User: What surface does this nanobody cover on its target, the ribonuclease P protein component from Planctomycetaceae?

Target: MTGSPNDPRRQNSSIKPFGFPSEHRIRSQQDFDAIYAAKQRAGDQNLLLFAIRNDLPQTRLGLSVSKKNGNAIKRARKKRLLREAFRLIRSQLPAGLDLIAIPRADQDGDLKGYQKSLKYLSQKLKRRLEQQSG

Starting nanobody: QVQLQESGGGLVQAGGSLRLSCAASGSGSYDLWMGWYRQAPGKQRELVAHSFGGYFTKYADSVKGRFTISRDNAKNTVYLQMNSLKPEDTAVYYCNANTDDDDDGPTDYWGQGTQVTVSS

This is the structural model for those sequences.
């Protein structure tokens, strides 16, 4: 079973340890719109991050990489870096948030910077959201 | 800390057009939600349109297809193009900006309002 070149499980990425499972992704426009509409955001030199509370045990991530970031190749690179950054530090983020990450268009971005920004900004937003609910 | 300068209101006949503008300045002025609300006599202030960059735009149902919000990010200026105006669009129109420039969460700033009057 393991080691076969034709094993379907080896060809499927859904079970890879570094994957981005669907329960951690925000995909629907309805979900994006709800997060934007709450207007809760914070930014630094790398990212602008929007957040709302969810009713889930885990934090989910959506990406919004506008055409200002460049051509399709440049936008795909930023998406890959943000997904990888989130995957690597997900256990260090506050739980129970729906996040939209918007990379700054005037920055190239890198993996370490996105990791640092996701951690810092999500913690800031979690504190604000907790204060807001009392 | 955000200051708003509105212009473009006035009197217009039904079916006509107006363009409102609102320039934002001050700290935090480039990560702003910006938009327009209106208040007719005896009514509550209501959303007309608001947007955040190219990421989110919402219109009141009563103005969809007739009004267009747009933004010049270089000037931190939001515009409301109002076409096919009707007498029921008569109101004071307020520019709104919402910023995240402190730990207390989003803060709303309001313009002084500009009168739009649509005669039949």
């Amino acid at each position: 079973m393991t080691g076969s070149p034709n094993d379907p499980r080896r060809q499927n990425s859904s079970i890879k340890p570094f994957g981005f499972p669907s329960e951690h992704r925000i995909r629907s426009q309805q979900d994006f719109d709800a997060i934007y509409a709450a207007k809760q955001r914070a930014g630094d030199q790398n990212l602008l991050l929007f957040a709302i509370r969810n009713d889930l045990p885990q934090t989910r991530l959506g990406l919004s990489v506008s055409k200002k970031n460049g051509n399709a190749i440049k936008r795909a690179r930023k998406k890959r870096l943000l997904r990888e950054a989130f995957r690597l530090i997900r256990s260090q983020l506050p739980a129970g948030l729906d996040l939209i990450a918007i990379p700054r268009a005037d920055q190239d971005g890198d993996l370490k910077g996105y990791q640092k920004s996701l951690k810092y900004l999500s913690q800031k937003l979690k504190r604000r959201l907790e204060q807001q609910s009392g | 800390q955000v200051q708003l300068q509105e212009s473009g209101g006035g009197l217009v006949q039904a079916g006509g057009s107006l363009r409102l503008s609102c320039a934002a300045s001050g700290s935090g002025s480039y990560d702003l939600w910006m938009g327009w609300y209106r208040q007719a006599p005896g009514k509550q202030r209501e959303l007309v349109a608001h947007s955040f960059g190219g990421y989110f735009t919402k219109y009141a149902d009563s103005v969809k297809g007739r009004f267009t919000i747009s933004r010049d990010n270089a000037k931190n200026t939001v515009y409301l193009q109002m076409n096919s105006l009707k007498p029921e669009d008569t109101a004071v129109y307020y520019c709104n900006a919402n910023t995240d420039d402190d730990d207390d969460g989003p803060t709303d700033y309001w313009g002084q309002g500009t009168q739009v009057t649509v005669s039949s």

Model: It covers a patch of strands and neighbouring helices and loops, where the target's Tyr36, Leu48, Phe50 and Ile102 lie among basic residues such as Lys39, Arg41, Arg104 and Arg128. All structures and outcomes here are computed from models of the complex, not measured.

User: What happens with phenylalanine in place of Trp33, in the binder's CDR1?

Model: It comes out far ahead in the prediction and becomes the current lead. Tryptophan rests against the target's Tyr36, Lys39 and Phe50. Phenylalanine keeps these and adds Arg41, suggesting that the smaller ring fits better between the aromatic residues and the long basic side chains. The gain comes despite binder Asp102 losing a backbone hydrogen bond to target Arg128.

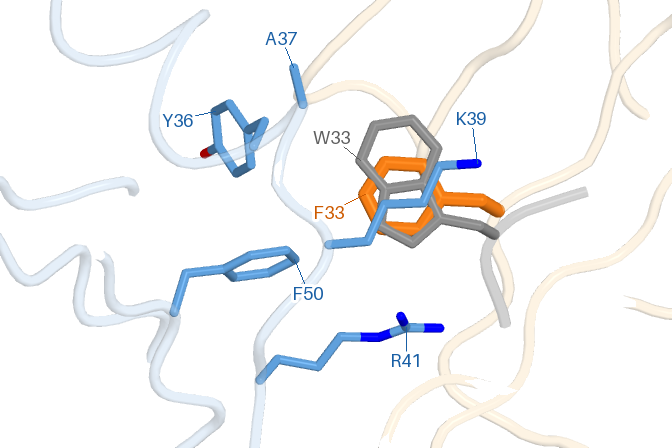
Phenylalanine (orange) in place of Trp33 (gray), with target Tyr36, Lys39, Arg41 and Phe50 in blue. In every panel, a dashed line is a polar contact in that particular model; the text goes by what most predictions agree on, which may be fewer bonds.

User: And leucine in place of Gly105, in CDR3?

Model: This variant is predicted to bind more weakly than the current lead, so glycine stays. Either residue only grazes target Arg128. Nearby, binder Asp104 gains a backbone hydrogen bond to that arginine, while binder Asp102 loses a salt bridge with target Lys124. Leucine may shift the loop without adding useful packing.

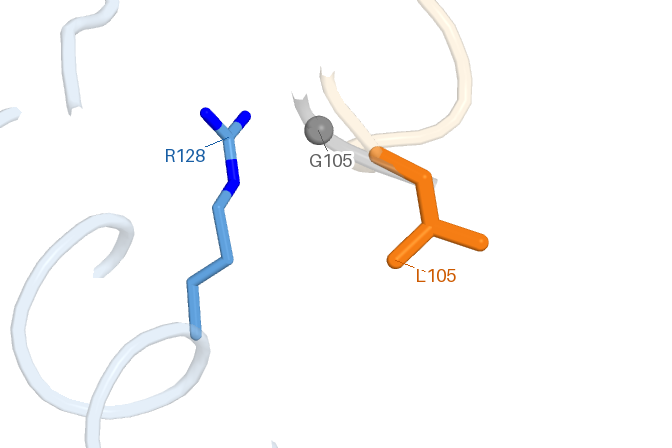
Leucine in place of Gly105, beside target Arg128.

User: What about aspartate in place of Gly53 in CDR2, with valine in place of Thr99 in CDR3?

Model: The pair is a predicted gain, and both replacements are carried forward. Gly53 has no stable contact, whereas aspartate just reaches target Lys68. Valine, like threonine, only brushes target Arg41. An acid near a lysine could be favorable, but these contacts are faint and neither replacement is tested alone.

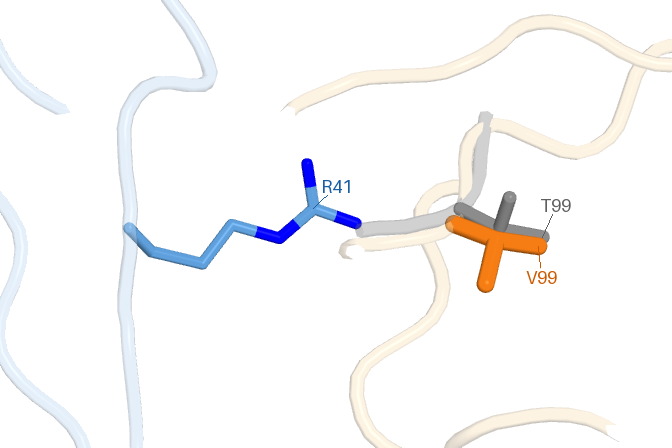
Valine in place of Thr99, beside target Arg41.

User: How does the binder fare with tyrosine in place of Phe52 in CDR2, plus phenylalanine in place of Asn96 and serine in place of Gly105 in CDR3?

Model: It is predicted to bind far worse, and the current lead stands. Tyr52 keeps the packing against target Leu48 and Phe50 and adds Arg41. Phe96 presses on target Lys39, which asparagine only skims, and Ser105 lightly meets target Gln40 as well as Arg128. CDR3 also gains backbone hydrogen bonds to target Lys124 and Arg128.

However, binder Asp31 loses its contact with target Leu48, and binder Phe33 with target Phe50. That central packing may matter more than the additions, though no single replacement can be blamed.

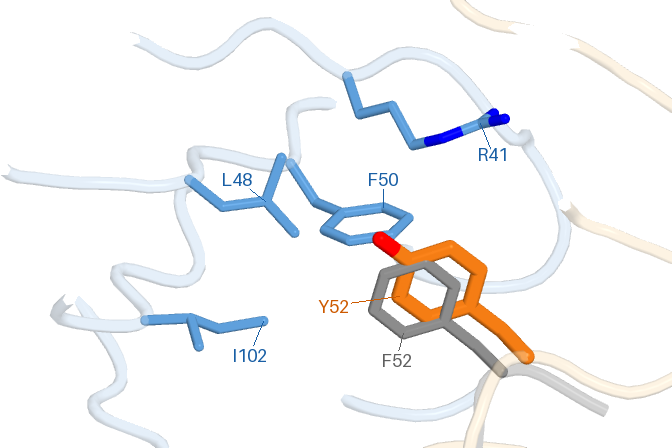
Tyrosine in place of Phe52, with target Arg41, Leu48, Phe50 and Ile102.

User: What does proline in place of Phe33 do?

Model: It makes binding far less likely, by the model, and is not kept. Phenylalanine sits against target Tyr36, Lys39, Arg41 and Phe50, but the variant cannot be placed reliably, so its contacts are unknown. Proline removes the aromatic ring and constrains the backbone, and either could be responsible.

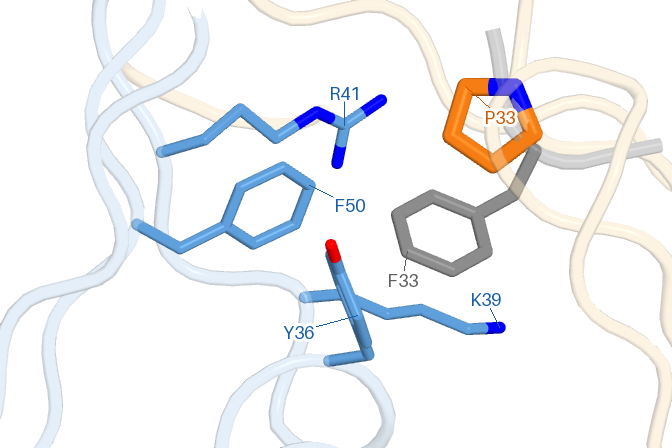
Proline in place of Phe33, overlaid on the current lead's pose, with target Tyr36, Lys39, Arg41 and Phe50.

User: Suppose CDR1 has serine in place of Asp31 and phenylalanine in place of Leu32?

Model: That comes out behind the current lead in the prediction. Serine preserves the backbone hydrogen bond to target Arg41 and the contact with Leu48, and adds another hydrogen bond to Arg41. Being neutral, it gives up aspartate's salt bridge with target Arg104. Binder position 32 hardly meets Arg41 either way, so the lost charge pair is a plausible cause, though it is not isolated.

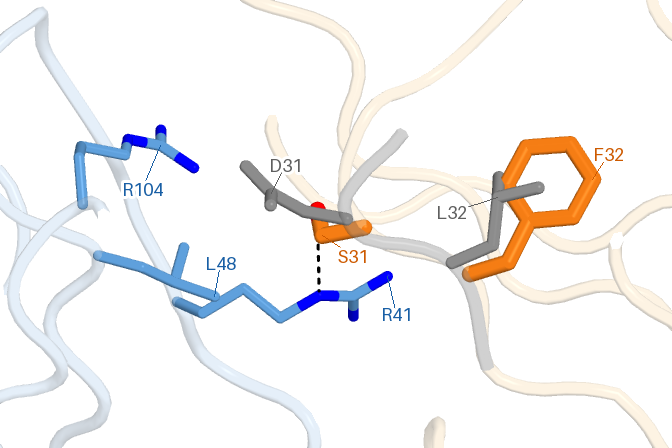
Serine in place of Asp31 and phenylalanine in place of Leu32, with target Arg41, Leu48 and Arg104.

User: And aspartate in place of Tyr30, also in CDR1?

Model: Predicted binding is about the same, so the current lead keeps tyrosine. Neither residue makes a lasting contact. Even against a basic target, an extra negative charge seems to offer little without a partner in reach.

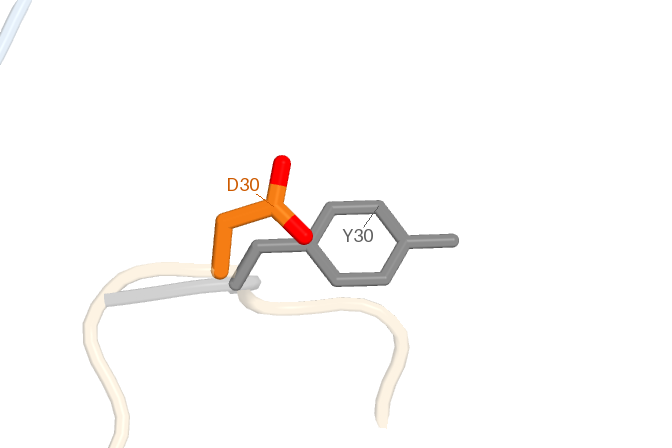
Aspartate in place of Tyr30, with no target residue close enough to show.

User: What comes of histidine in place of Phe52 and tyrosine in place of Phe56 in CDR2, with proline in place of Asn98 in CDR3?

Model: A large predicted loss, and none is retained. In the current lead, Phe52 lies on target Leu48 and Phe50, and Phe56 on the target helix bearing Asp33, Tyr36 and Ala37. Binder Asn98 packs against target Lys39 and hydrogen-bonds to Arg41 through backbone and side chain. The variant has no trustworthy pose. More polar rings may suit these surfaces poorly, and proline lacks asparagine's hydrogen-bond donors, but the effects cannot be separated.

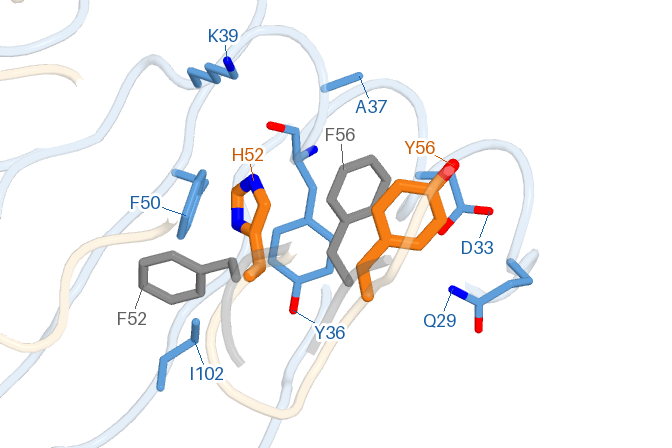
Histidine in place of Phe52 and tyrosine in place of Phe56, overlaid on the current lead's pose, with target Asp33, Tyr36, Ala37 and Phe50.

User: What about leucine in place of Asp100, tyrosine in place of Asp102 and arginine in place of Asp104, all in CDR3?

Model: This variant is predicted to bind more tightly and becomes the current lead. Asp100 lies against target Arg41 and forms a salt bridge with Arg128. Leucine gives up the bridge and covers both Arg41 and Ala42. Binder position 102 moves from grazing target Lys124 and Arg128 to grazing Tyr120 and Lys124, while binder position 104 has no steady contact before or after. Nonpolar packing along the strand may repay the lost bridge, but the credit belongs to the set.

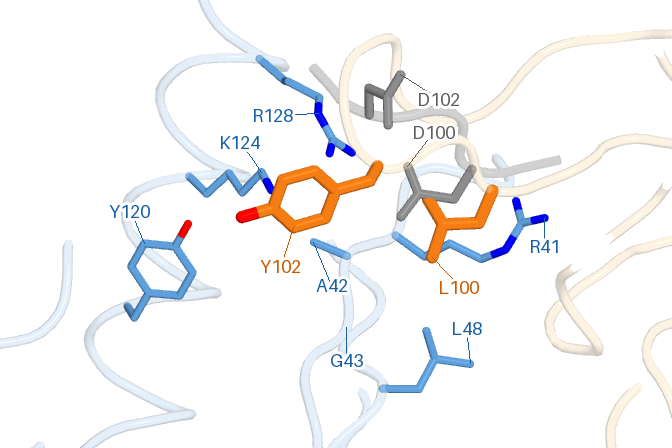
Leucine in place of Asp100 and tyrosine in place of Asp102, with target Arg41, Ala42, Tyr120, Lys124 and Arg128.

User: How about leucine in place of both Phe33 and Phe52, with phenylalanine in place of Leu100?

Model: The variant falls far behind in the prediction and is set aside. The model finds no dependable placement, so the new contacts are unknown. In the current lead, both rings meet target Phe50, and Leu100 covers target Arg41 and Ala42. Leucines may be poor substitutes for those flat rings, although the added bulk at position 100 could also contribute.

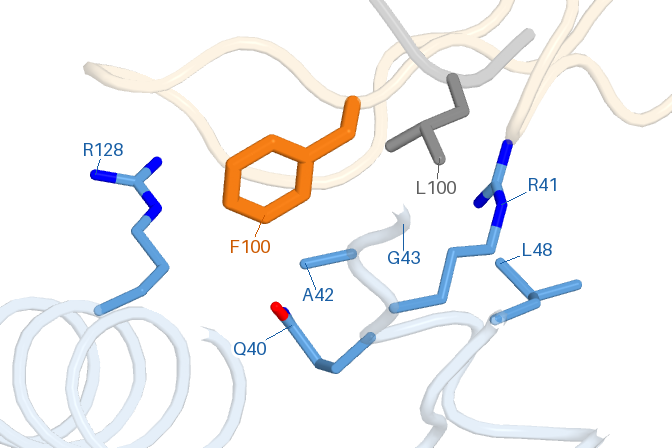
Phenylalanine in place of Leu100, with target Gln40, Arg41, Ala42 and Arg128.

User: And aspartate in place of Tyr30 together with alanine in place of Leu32?

Model: They come out about level with the current lead in the prediction, and neither is adopted. Position 30 still has no steady partner, and alanine brushes target Arg41 much as leucine does. Both side chains appear peripheral.

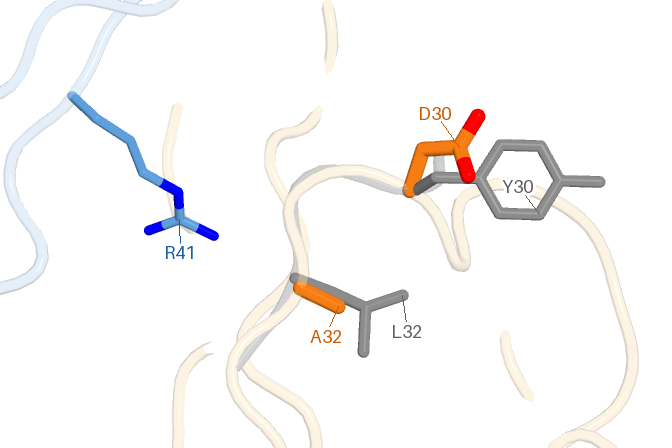
Aspartate in place of Tyr30 and alanine in place of Leu32, with target Arg41.

User: What happens with tryptophan in place of Asp31, asparagine in place of Tyr55 and alanine in place of Tyr102, one in each CDR?

Model: By the model, this variant is far less likely to bind, so the current lead remains. Asp31 supplies the salt bridge to target Arg104. Binder Tyr55 fits against target Tyr36, Ser64, Ser66 and Ile102 and hydrogen-bonds to Ser66, while binder Tyr102 makes only glancing contacts. No reliable pose emerges for the variant, but removing both a paired charge and a well-packed ring could explain the result.

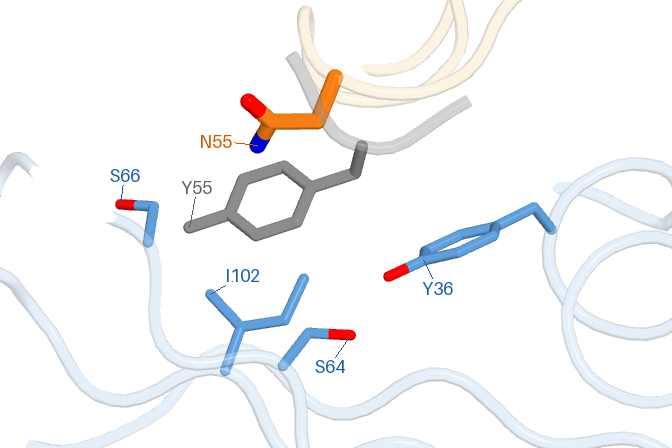
Asparagine in place of Tyr55, overlaid on the current lead's pose, with target Tyr36, Ser64, Ser66 and Ile102.

User: What does alanine in place of Leu32 do by itself?

Model: Predicted binding is essentially unchanged, and leucine stays. Both residues only skim target Arg41. Elsewhere, binder Asp53 loses the salt bridge it makes with target Lys68 in the current lead, which suggests that this bridge is not essential.

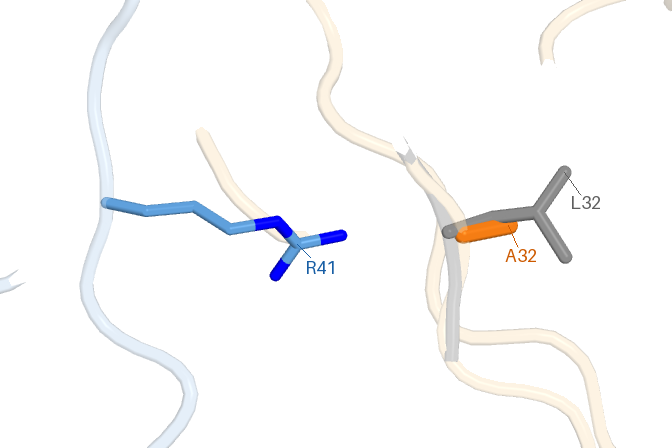
Alanine in place of Leu32, beside target Arg41.

User: And glycine in place of Asp53, isoleucine in place of Tyr55 and tyrosine in place of Leu100?

Model: Together they are predicted to bind far more weakly, and are not carried forward. Glycine drops the bridge to target Lys68. Isoleucine keeps only target Tyr36, losing Ser64, Ile102 and both the packing and hydrogen bond at Ser66. Binder Tyr100 retains target Arg41 and Ala42 and adds a hydrogen bond to Lys124. Since the Lys68 bridge appears dispensable, losing Tyr55 is the likeliest cause, though no variant isolates it.

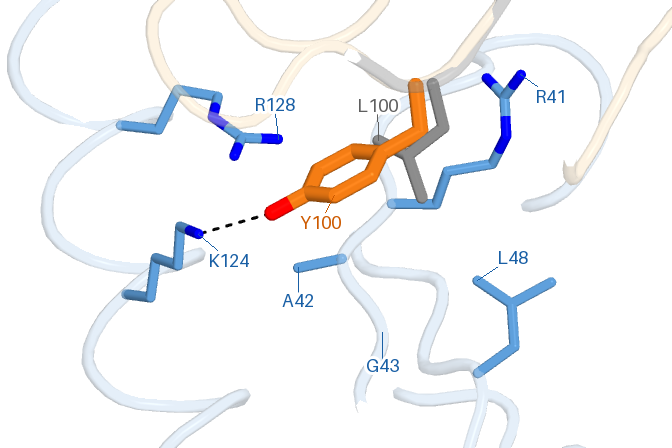
Tyrosine in place of Leu100, with target Arg41, Ala42, Lys124 and Arg128.

User: What about phenylalanine in place of Thr107, in CDR3?

Model: It roughly ties with the current lead in the prediction, so threonine remains. Neither side chain settles against the target, leaving the ring nothing there to cover. Binder Tyr102 gains a backbone hydrogen bond to target Lys124, without evident benefit.

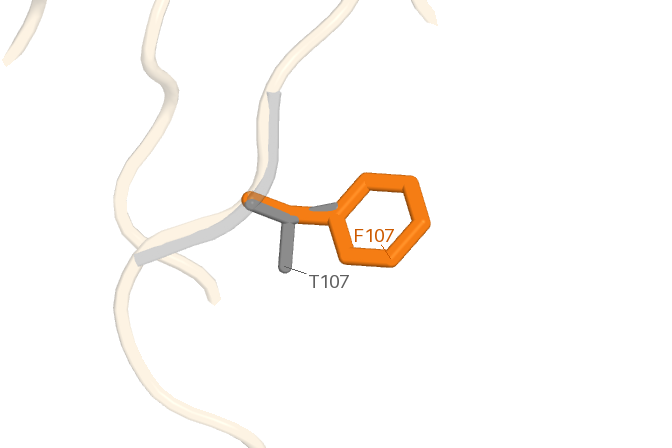
Phenylalanine in place of Thr107, with no target residue near enough to draw.

User: How does valine in place of Met34 in CDR1 fare with glutamine in place of Pro106 in CDR3?

Model: The prediction shows no appreciable change, and the current lead holds. Position 34 has no stable target contact in either form. Proline rests on target Gln40, whereas glutamine lies against Arg41 and hydrogen-bonds to Arg128 and the backbone of Lys39 and Arg41. Binder Tyr102 gains packing with target Gly43 and Asp44 and a hydrogen bond to target Arg104, while binder Phe33 loses Arg41. The contacts do not explain why these additions bring no gain.

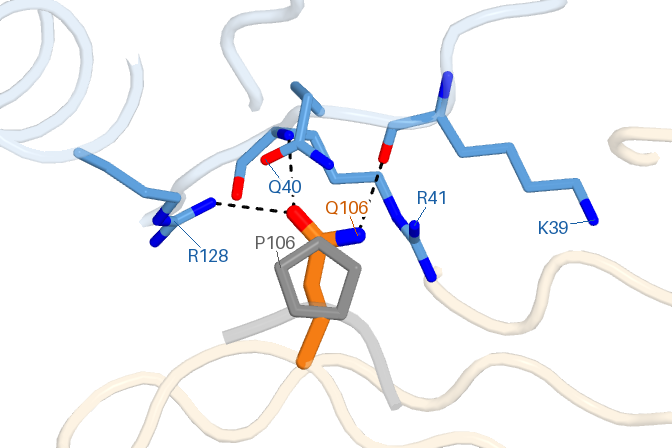
Glutamine in place of Pro106, with target Lys39, Gln40, Arg41 and Arg128.

User: Which design is best overall?

Model: It is the one with phenylalanine in place of Trp33, aspartate in place of Gly53, valine in place of Thr99, leucine in place of Asp100, tyrosine in place of Asp102 and arginine in place of Asp104. It is predicted to bind far better than the starting nanobody, and its interface is modelled with confidence.

Final nanobody: QVQLQESGGGLVQAGGSLRLSCAASGSGSYDLFMGWYRQAPGKQRELVAHSFDGYFTKYADSVKGRFTISRDNAKNTVYLQMNSLKPEDTAVYYCNANVLDYDRGPTDYWGQGTQVTVSS

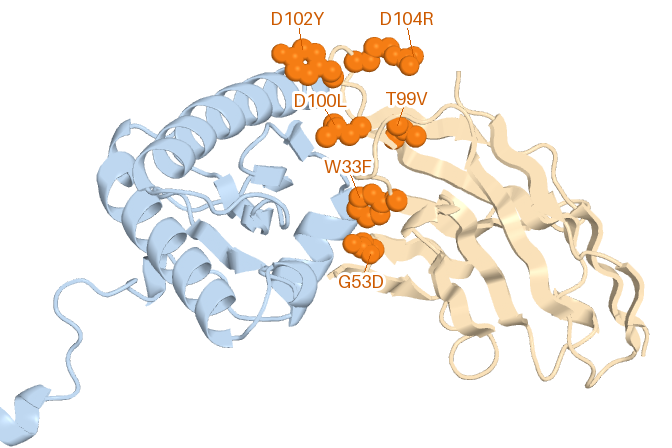
The final complex, with the target pale blue, the binder pale orange and the side chains that differ from the start as orange spheres.

User: So what does this target want from a binder?

Model: The predictions favor aromatic rings over the target's Tyr36, Leu48, Phe50 and Ile102, supplied by binder Phe33, Phe52, Tyr55 and Phe56. The evidence is clearest at position 33, where phenylalanine does far better than tryptophan or proline. Support for the others comes from combined replacements.

Around that core, they favor an acid at binder position 31 facing target Arg104, asparagine at 98 to hydrogen-bond with target Arg41, and, as part of a less acidic CDR3, leucine at 100 over target Arg41 and Ala42. Binder positions 30, 32, 34, 106 and 107 tolerate some change without predicted gain.

The predictions argue against proline at 33, leucine at 105, and combinations that strip out the central rings or loosen their packing, even when new hydrogen bonds appear at the edge.